Mutating a minibinder against a KTSC domain

The target is the KTSC domain-containing protein from Chlamydiales bacterium 38-26.

Target sequence: MENRKSITCGIGFADSEALSFKSDKDTVTVYLQAWNGVILKIEFIDYLCFFNLNTQYISDLCENSTGDLLQKVLDRHYQEIPFDHGYKLYQFIDISDDPVTEIVCKNLLITDVKDYP

Starting binder sequence: MNEEDEDEFIDLIMAAMKYGGVVRRLKELLREEVGDDEEVRRIFEAYKEFRLGSIKAMMGGDRAVARAIARRYLSEETLEILKALFRRVLREAQ

A model of the two together, with the target as the first chain:
């Protein structure tokens, strides 16, 4: 049914509160407060697509190597899609198990930050 | 429902928060255990209402508030079903 894989970074994303979703032309930046109060900065550099329902609570962060949005974005980005293009669909999942924020990007960076700007 | 049952449920949820895919697995197990689609939907909606109302209390350690919200949204039968399912989720994750 779904091929999404949960991303782990030593802290689970269940019971996370999304503090902000910010984007400029090059980067999407998401700040989450994890269940234990730690603030995580999640960066998607050189993203191709950012879809956001602006949901308050997140139950999971997943990556997916397939999906309609990913395919549509790749079809737009490339004249001929390379076999090893490296793009994934990253999905923030809400408490209903629905993807509510989706980003097409090759990688993400997660850092533990002391201050929420 | 008594406080011990409610506290056990809260403890199970808090323990599960460390892992990924918890909500997806809970939905799968609920369908398997209950079978009836309408009943599955009702139980999962009650769970969602409980979680939405209780997230802040649980993060802040306010057990009295979390228990009160559990009593508001979950019947004794629903609570026992969810406890059993969370125990299975935790066994699988560990």

Every structure and outcome here comes from computed predictions of the interface, not from measurement.

The first mutant applies K18A to the starting binder, our initial template. Lys18 lies in a loop and only grazes the target's Gly12 and Trp35. The mutant is predicted to associate about as readily as the template, which stays in place. Ala18 forms a backbone hydrogen bond with Gly12, and the lysine side chain appears dispensable.

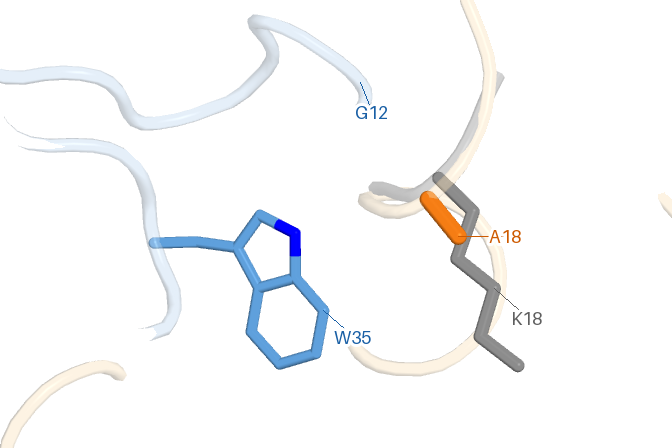
K18A beside target Gly12 and Trp35, with the old side chain gray, the new one orange and target residues blue. Here and below, any dashes link polar atoms that lie close in one sampled model; the description keeps to bonds found in a majority of the models.

Next come R24D and K27R in helix 2, with I55G and K56I in helix 3. Arg24 rests against the target's Arg4 and Asp97, while Lys27 touches Asp97 and hydrogen-bonds to the Ser96 backbone. Ile55 lies on target Tyr57, and Lys56 forms a salt bridge with target Glu17. Should these be adopted, the target is expected to be held far more weakly. No reliable bound structure emerges, and the blame cannot be assigned to any one mutation.

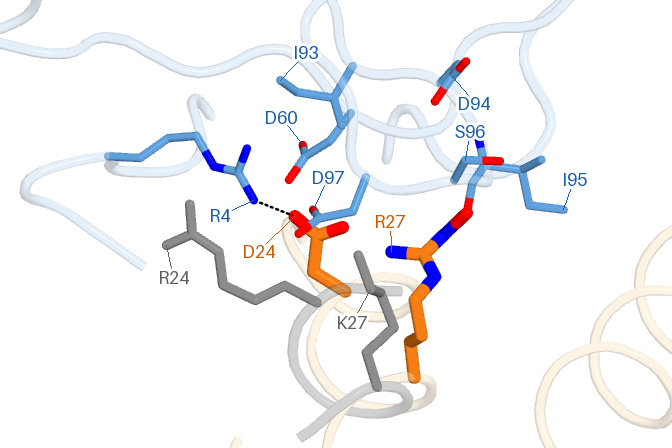
R24D and K27R near target Arg4, Asp60 and Ile93 through Asp97.

R24T shortens the side chain lying between target Arg4 and Asp97, and L52K replaces a helix 3 leucine that contacts target Ile95. The pair reduces predicted affinity and leaves the binder's placement uncertain. Threonine may be too short to reach its neighbors, or a charge may be unwelcome beside the hydrophobic Ile95.

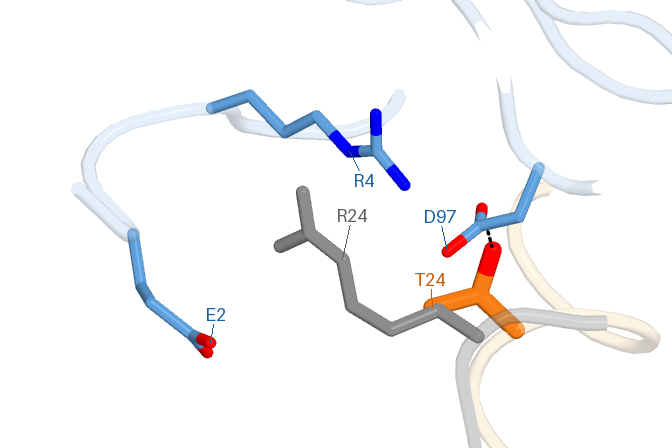
R24T with target Glu2, Arg4 and Asp97.

K18L revisits the loop near target Gly12 and Trp35, while R51Y replaces a helix 3 arginine that pairs with target Asp15. Carrying both, the binder is essentially unchanged in predicted binding, so the template stands. Leu18 meets Trp35, and Tyr51 hydrogen-bonds to Asp15 while leaning on target Ile95. Binder Arg24 gains a salt bridge to Asp97, and binder Met17 loses touch with Ala14. These exchanges may roughly cancel.

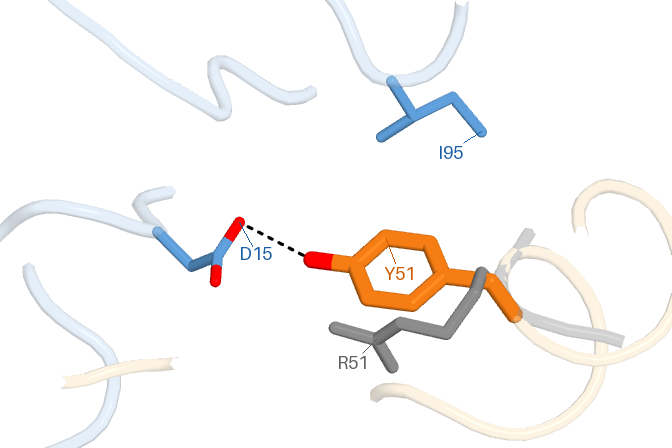
R51Y with target Asp15 and Ile95.

R24E reverses the charge next to target Arg4 and Asp97, and F44L removes a helix 3 ring that rests on target Ser96. This mutant is predicted to associate less readily than the template, and its position on the target is unresolved. Glutamate might suit Arg4, but Asp97 could repel it. The smaller leucine may also cover Ser96 less well.

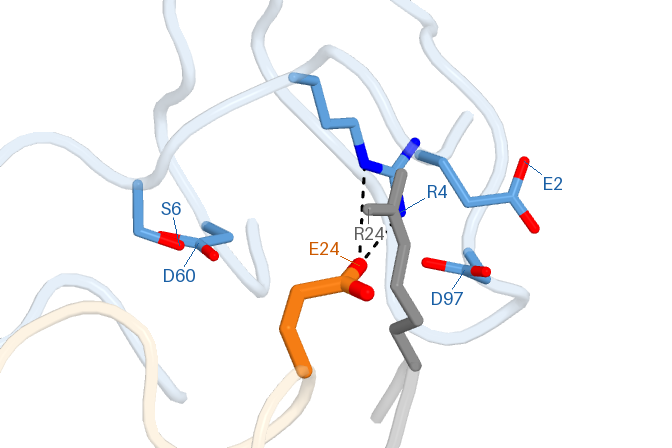
R24E with target Glu2, Arg4, Ser6, Asp60 and Asp97.

M17W enlarges a helix 1 residue that sits against the target's Ala14, Asp15 and Trp35. With this mutation, the target is expected to be held more tightly, and the mutant becomes the template. Trp17 keeps those contacts and adds backbone hydrogen bonds to Gly12 and Trp35, while binder Lys18 also bonds to the Gly12 backbone. A broad aromatic ring probably fills this patch better and steadies the adjoining loop.

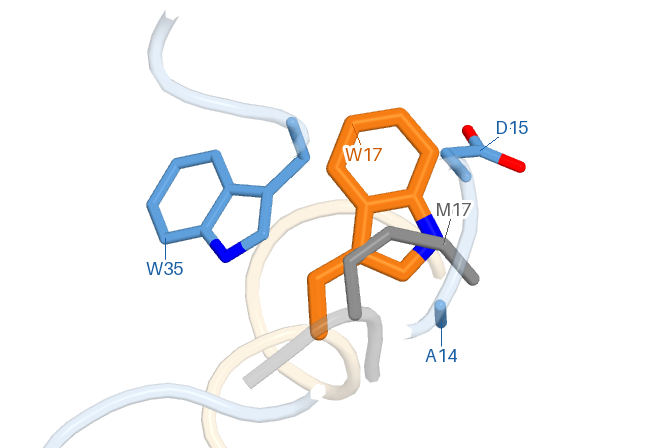
M17W with target Ala14, Asp15 and Trp35.

G21N adds a side chain to a loop glycine whose backbone hydrogen-bonds to target Ser6 and Asp60. The substitution sharply reduces predicted affinity, and no dependable model of the complex results. Glycine can approach a surface closely and adopt backbone angles that other residues find costly, and either property could be needed here.

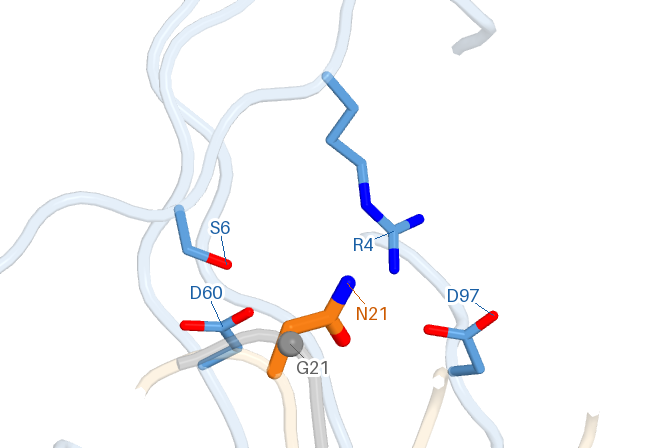
G21N with target Arg4, Ser6, Asp60 and Asp97.

F44H and K48R both fall in helix 3. Phe44 rests on target Ser96, and Lys48 lies along Ile95 and Ser96, hydrogen-bonding to the serine. Carrying the pair, the binder is greatly impaired in predicted binding. His44 only brushes these target residues, while Arg48 keeps the hydrogen bond and the Ile95 contact but no longer nestles against Ser96. Close fit around this target loop seems to matter, beyond the hydrogen bond alone.

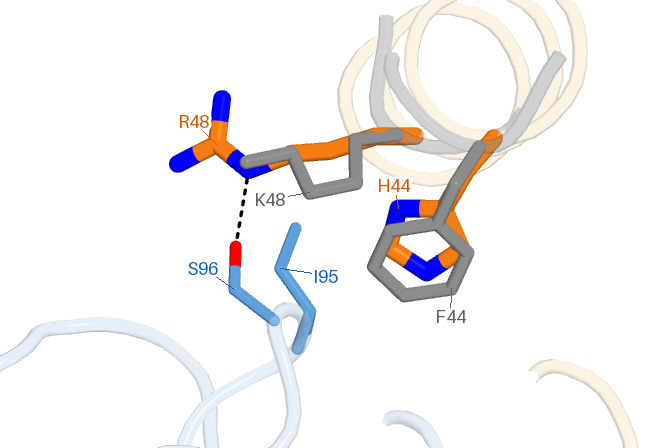
F44H and K48R with target Ile95 and Ser96.

W17R replaces the ring lying on target Ala14, Asp15 and Trp35, and R51E reverses the charge of Asp15's salt-bridge partner. The mutant is predicted to associate less readily than the template. Arg17 keeps the packing and takes over the salt bridge, but the backbone hydrogen bonds at this position vanish. Glu51 touches Ile95 and puts a negative charge near Asp15, and binder Val23, Arg24 and Phe44 each lose contact with a target neighbor. Repulsion and the missing ring are both plausible causes.

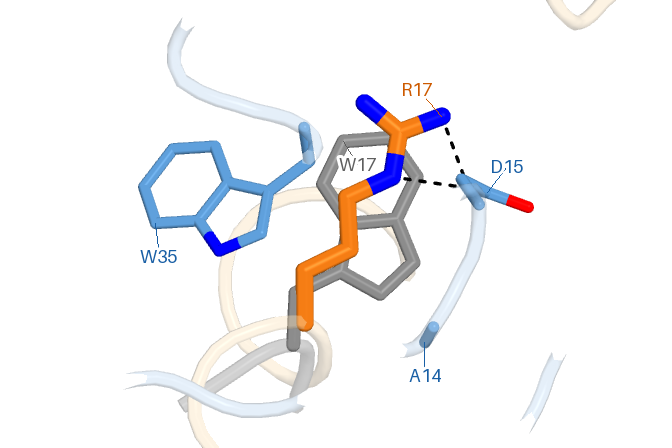
W17R with target Ala14, Asp15 and Trp35.

W17Y puts a different ring on that same patch, and K18P replaces the lysine whose backbone bonds to target Gly12. Should both be adopted, the target is expected to be held more tightly, so they enter the template. Tyr17 still covers Ala14, Asp15 and Trp35, and now hydrogen-bonds to Asp15. Pro18 just skims target Ile11 and Gly12. The earlier backbone bonds from both positions are gone, as is a contact between binder Val23 and target Ser59. The new bond to Asp15, a stiffer loop, or both may outweigh these losses.

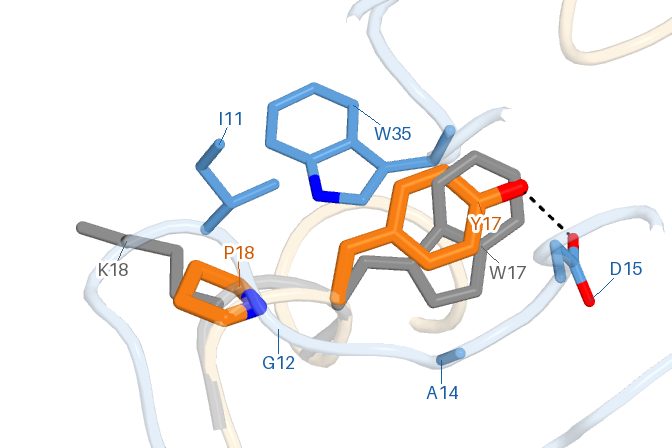
W17Y and K18P with target Ile11, Gly12, Ala14, Asp15 and Trp35.

K27W replaces the helix 2 lysine that touches target Asp97 and hydrogen-bonds to the Ser96 backbone. The substitution is about neutral for predicted affinity and is not kept. Trp27 makes only glancing contact with those residues, while binder Lys48 picks up contact with Ile95. The hydrogen bond from Lys27 therefore looks expendable.

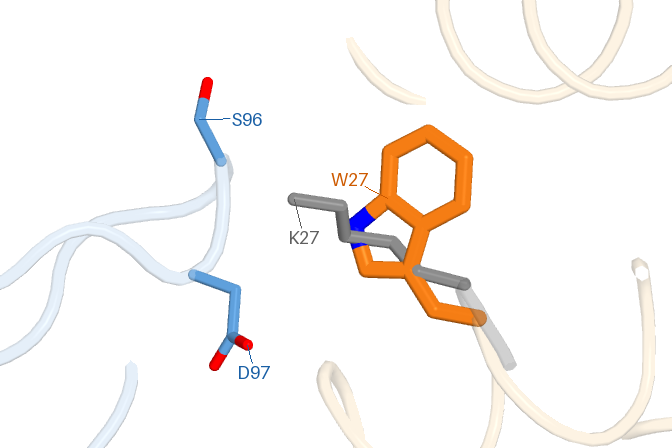
K27W with target Ser96 and Asp97.

V23P alters a helix 2 valine that sits against target Asp97. Carrying it, the binder is impaired in predicted binding relative to the template. Pro23 contacts target Ile95 instead, as does binder Lys48, and binder Lys27 comes away from Asp97. Proline constrains the backbone and lacks an amide hydrogen, so it may shift how this helix meets the target loop.

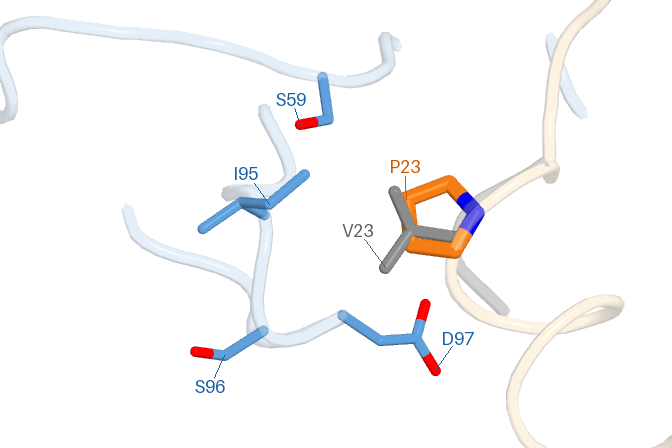
V23P with target Ser59, Ile95, Ser96 and Asp97.

M14K in helix 1 and R31K in helix 2 change residues with no lasting target contact. The mutant is predicted to associate about as readily as the template, which is retained. Neither lysine engages the target, which probably explains the indifference.

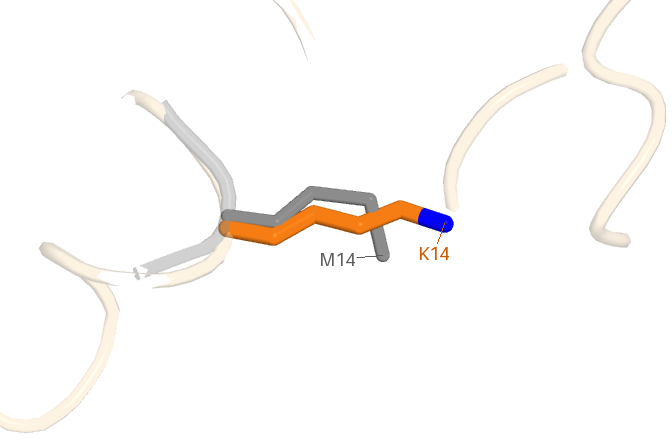
M14K, with no target residue close enough to be drawn.

R51H replaces the arginine that forms a salt bridge with target Asp15. Should it be adopted, the target is expected to be held far more weakly. The complex cannot be modelled with confidence. Since tyrosine was tolerated here alongside K18L, lost charge is unlikely to be the whole explanation. Histidine may simply be too short to reach Asp15.

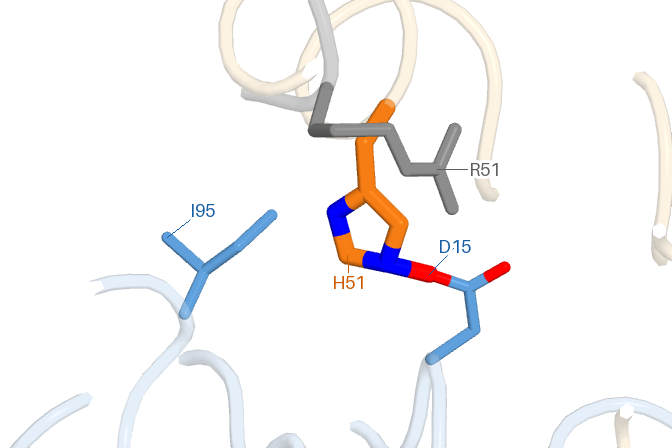
R51H with target Asp15 and Ile95.

M59L changes a helix 3 methionine that touches target Trp35, and K83I changes a helix 5 lysine away from the interface. Together they enhance predicted affinity and are carried forward. Leu59 contacts Asp15 as well as Trp35, binder Arg51 now reaches Ile95, and Ile83 makes no steady target contact. A better local fit is possible, though so is an indirect effect through the binder's fold.

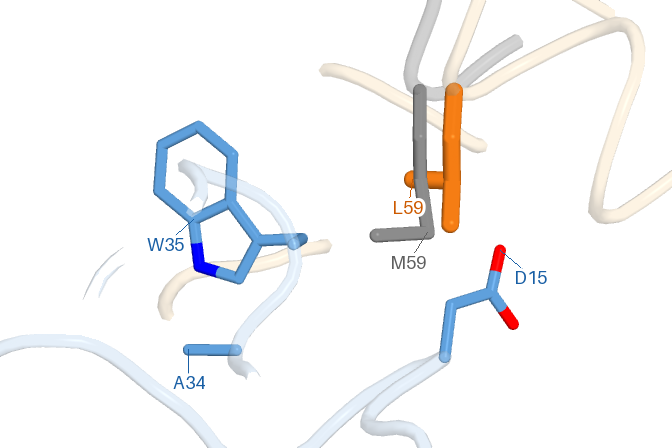
M59L with target Asp15, Ala34 and Trp35.

L59A trims the leucine on target Asp15 and Trp35. It comes with G60A in helix 3, V65R in helix 4 and V89I in helix 5, none at a site of steady target contact. Carrying all four, the binder is improved in predicted binding and becomes the template. Ala59 hardly reaches Trp35, the other new residues stay off the target, and binder Leu52 gains contact with target Tyr57. The contacts explain little, though they suggest that bulk at position 59 is unnecessary. Alanine favors helices more than glycine does, so G60A might steady helix 3.

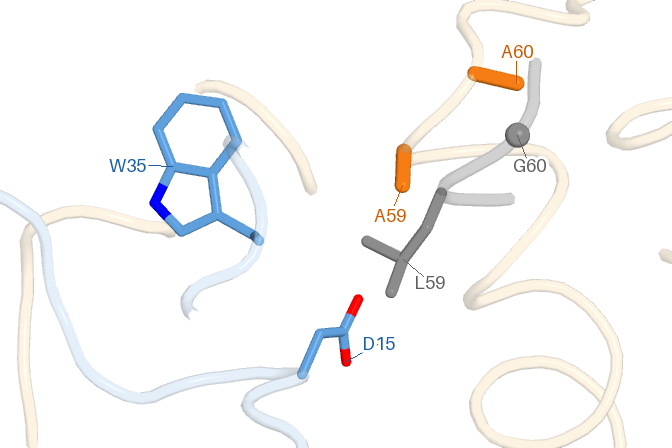
L59A and G60A with target Asp15 and Trp35.

R24D and K27R are now combined with K48M and L52V. In the template, Arg24 lies against target Arg4 and forms a salt bridge with Asp97, and Lys27 bonds to the Ser96 backbone. Lys48 contacts Ile95 and hydrogen-bonds to Ser96, while Leu52 spans Tyr57 and Ile95. The mutant is predicted to associate far less readily than the template, with no trustworthy binding arrangement. An acid facing Asp97, a lost hydrogen bond at position 48 and shorter reach at position 52 could all contribute.

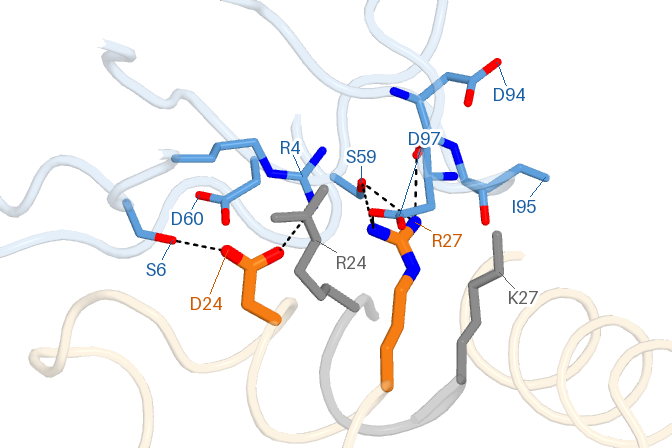
R24D and K27R with target Arg4, Ser6, Ser59, Asp60, Asp94, Ile95 and Asp97.

Y17H, G20Y, V23R and K27Q span the end of helix 1, the loop and helix 2. Tyr17 covers target Ala14, Asp15 and Trp35, and Gly20 sits lightly by Ser6 and Asp60. Val23 touches Asp97, and Lys27 bonds to Ser96. With these mutations, the target is expected to be held far more weakly. Some new contacts look attractive: Tyr20 lies along the target from Ser6 to Phe13 and hydrogen-bonds to its backbone, Arg23 pairs with Asp97, and His17 still bonds to Asp15. Gln27, however, scarcely meets Asp97, and the whole binder shifts. Its Gly21 loses the bonds to Ser6 and Asp60, and its Phe44 leaves Ser96. The added bulk probably displaces contacts worth more than those gained.

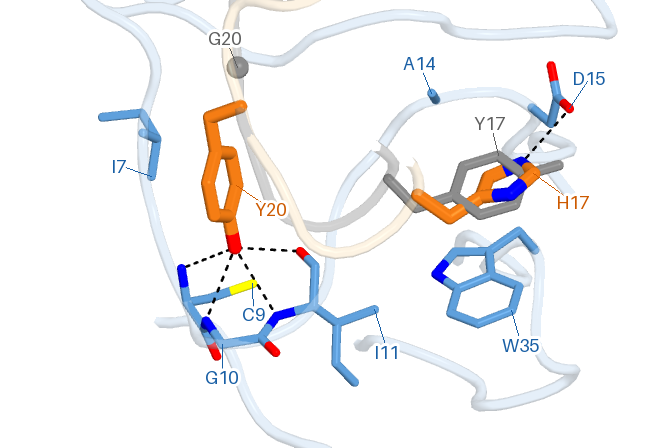
Y17H and G20Y with target Ile7, Cys9, Gly10, Ile11, Ala14, Asp15 and Trp35.

K27L and K48L replace the lysines that hydrogen-bond to target Ser96, of which Lys48 also lies along Ile95. The pair greatly reduces predicted affinity. Leu27 only brushes Asp97, and Leu48 keeps the packing but cannot form the hydrogen bond. Because K27W was tolerated, K48L is the likelier cause, although Ser96 may simply need to keep one of its lysine partners.

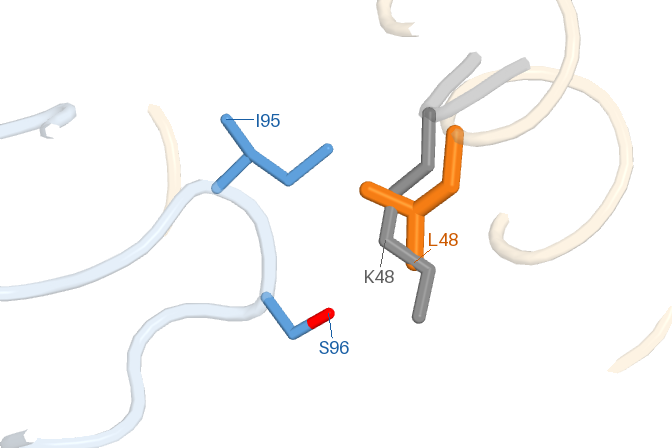
K48L with target Ile95 and Ser96.

The best design is thus the template carrying M17Y, K18P, M59A, G60A, V65R, K83I and V89I. It is predicted to bind far better than the starting binder, and its interface is modelled with confidence.

Final binder sequence: MNEEDEDEFIDLIMAAYPYGGVVRRLKELLREEVGDDEEVRRIFEAYKEFRLGSIKAMAAGDRARARAIARRYLSEETLEILIALFRRILREAQ

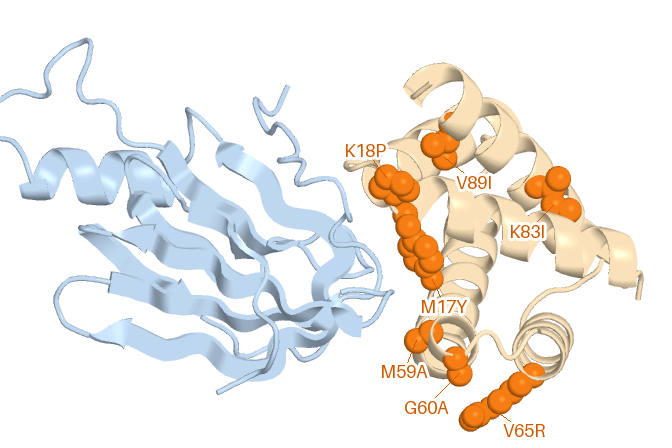
The final complex, with the target pale blue, the binder pale orange and side chains that differ from the start as orange spheres.

The predictions favor an aromatic residue at binder position 17, covering target Ala14, Asp15 and Trp35. Tyrosine, which also hydrogen-bonds to Asp15, does best when paired with Pro18. They favor glycine at position 21, with its backbone against target Ser6 and Asp60, and a side chain at position 51 long enough to bond with Asp15, such as arginine or tyrosine.

Around the target's Ile95, Ser96 and Asp97, the predictions favor keeping the binder's Val23, Arg24, Phe44, Lys48 and Leu52, which combine close packing with polar bonds. Binder Ile55 on target Tyr57 and Lys56 paired with target Glu17 complete the interface. Except for Val23, these residues were changed only in combinations, so their individual importance is less certain. Positions 18, 27 and 59 appear more permissive.

The predictions argue against acids facing target Asp15 or Asp97, asparagine at binder position 21, proline at 23, histidine at 51, removing the hydrogen bonds to target Ser96 together, and bulky additions that push the binder's loop out of place.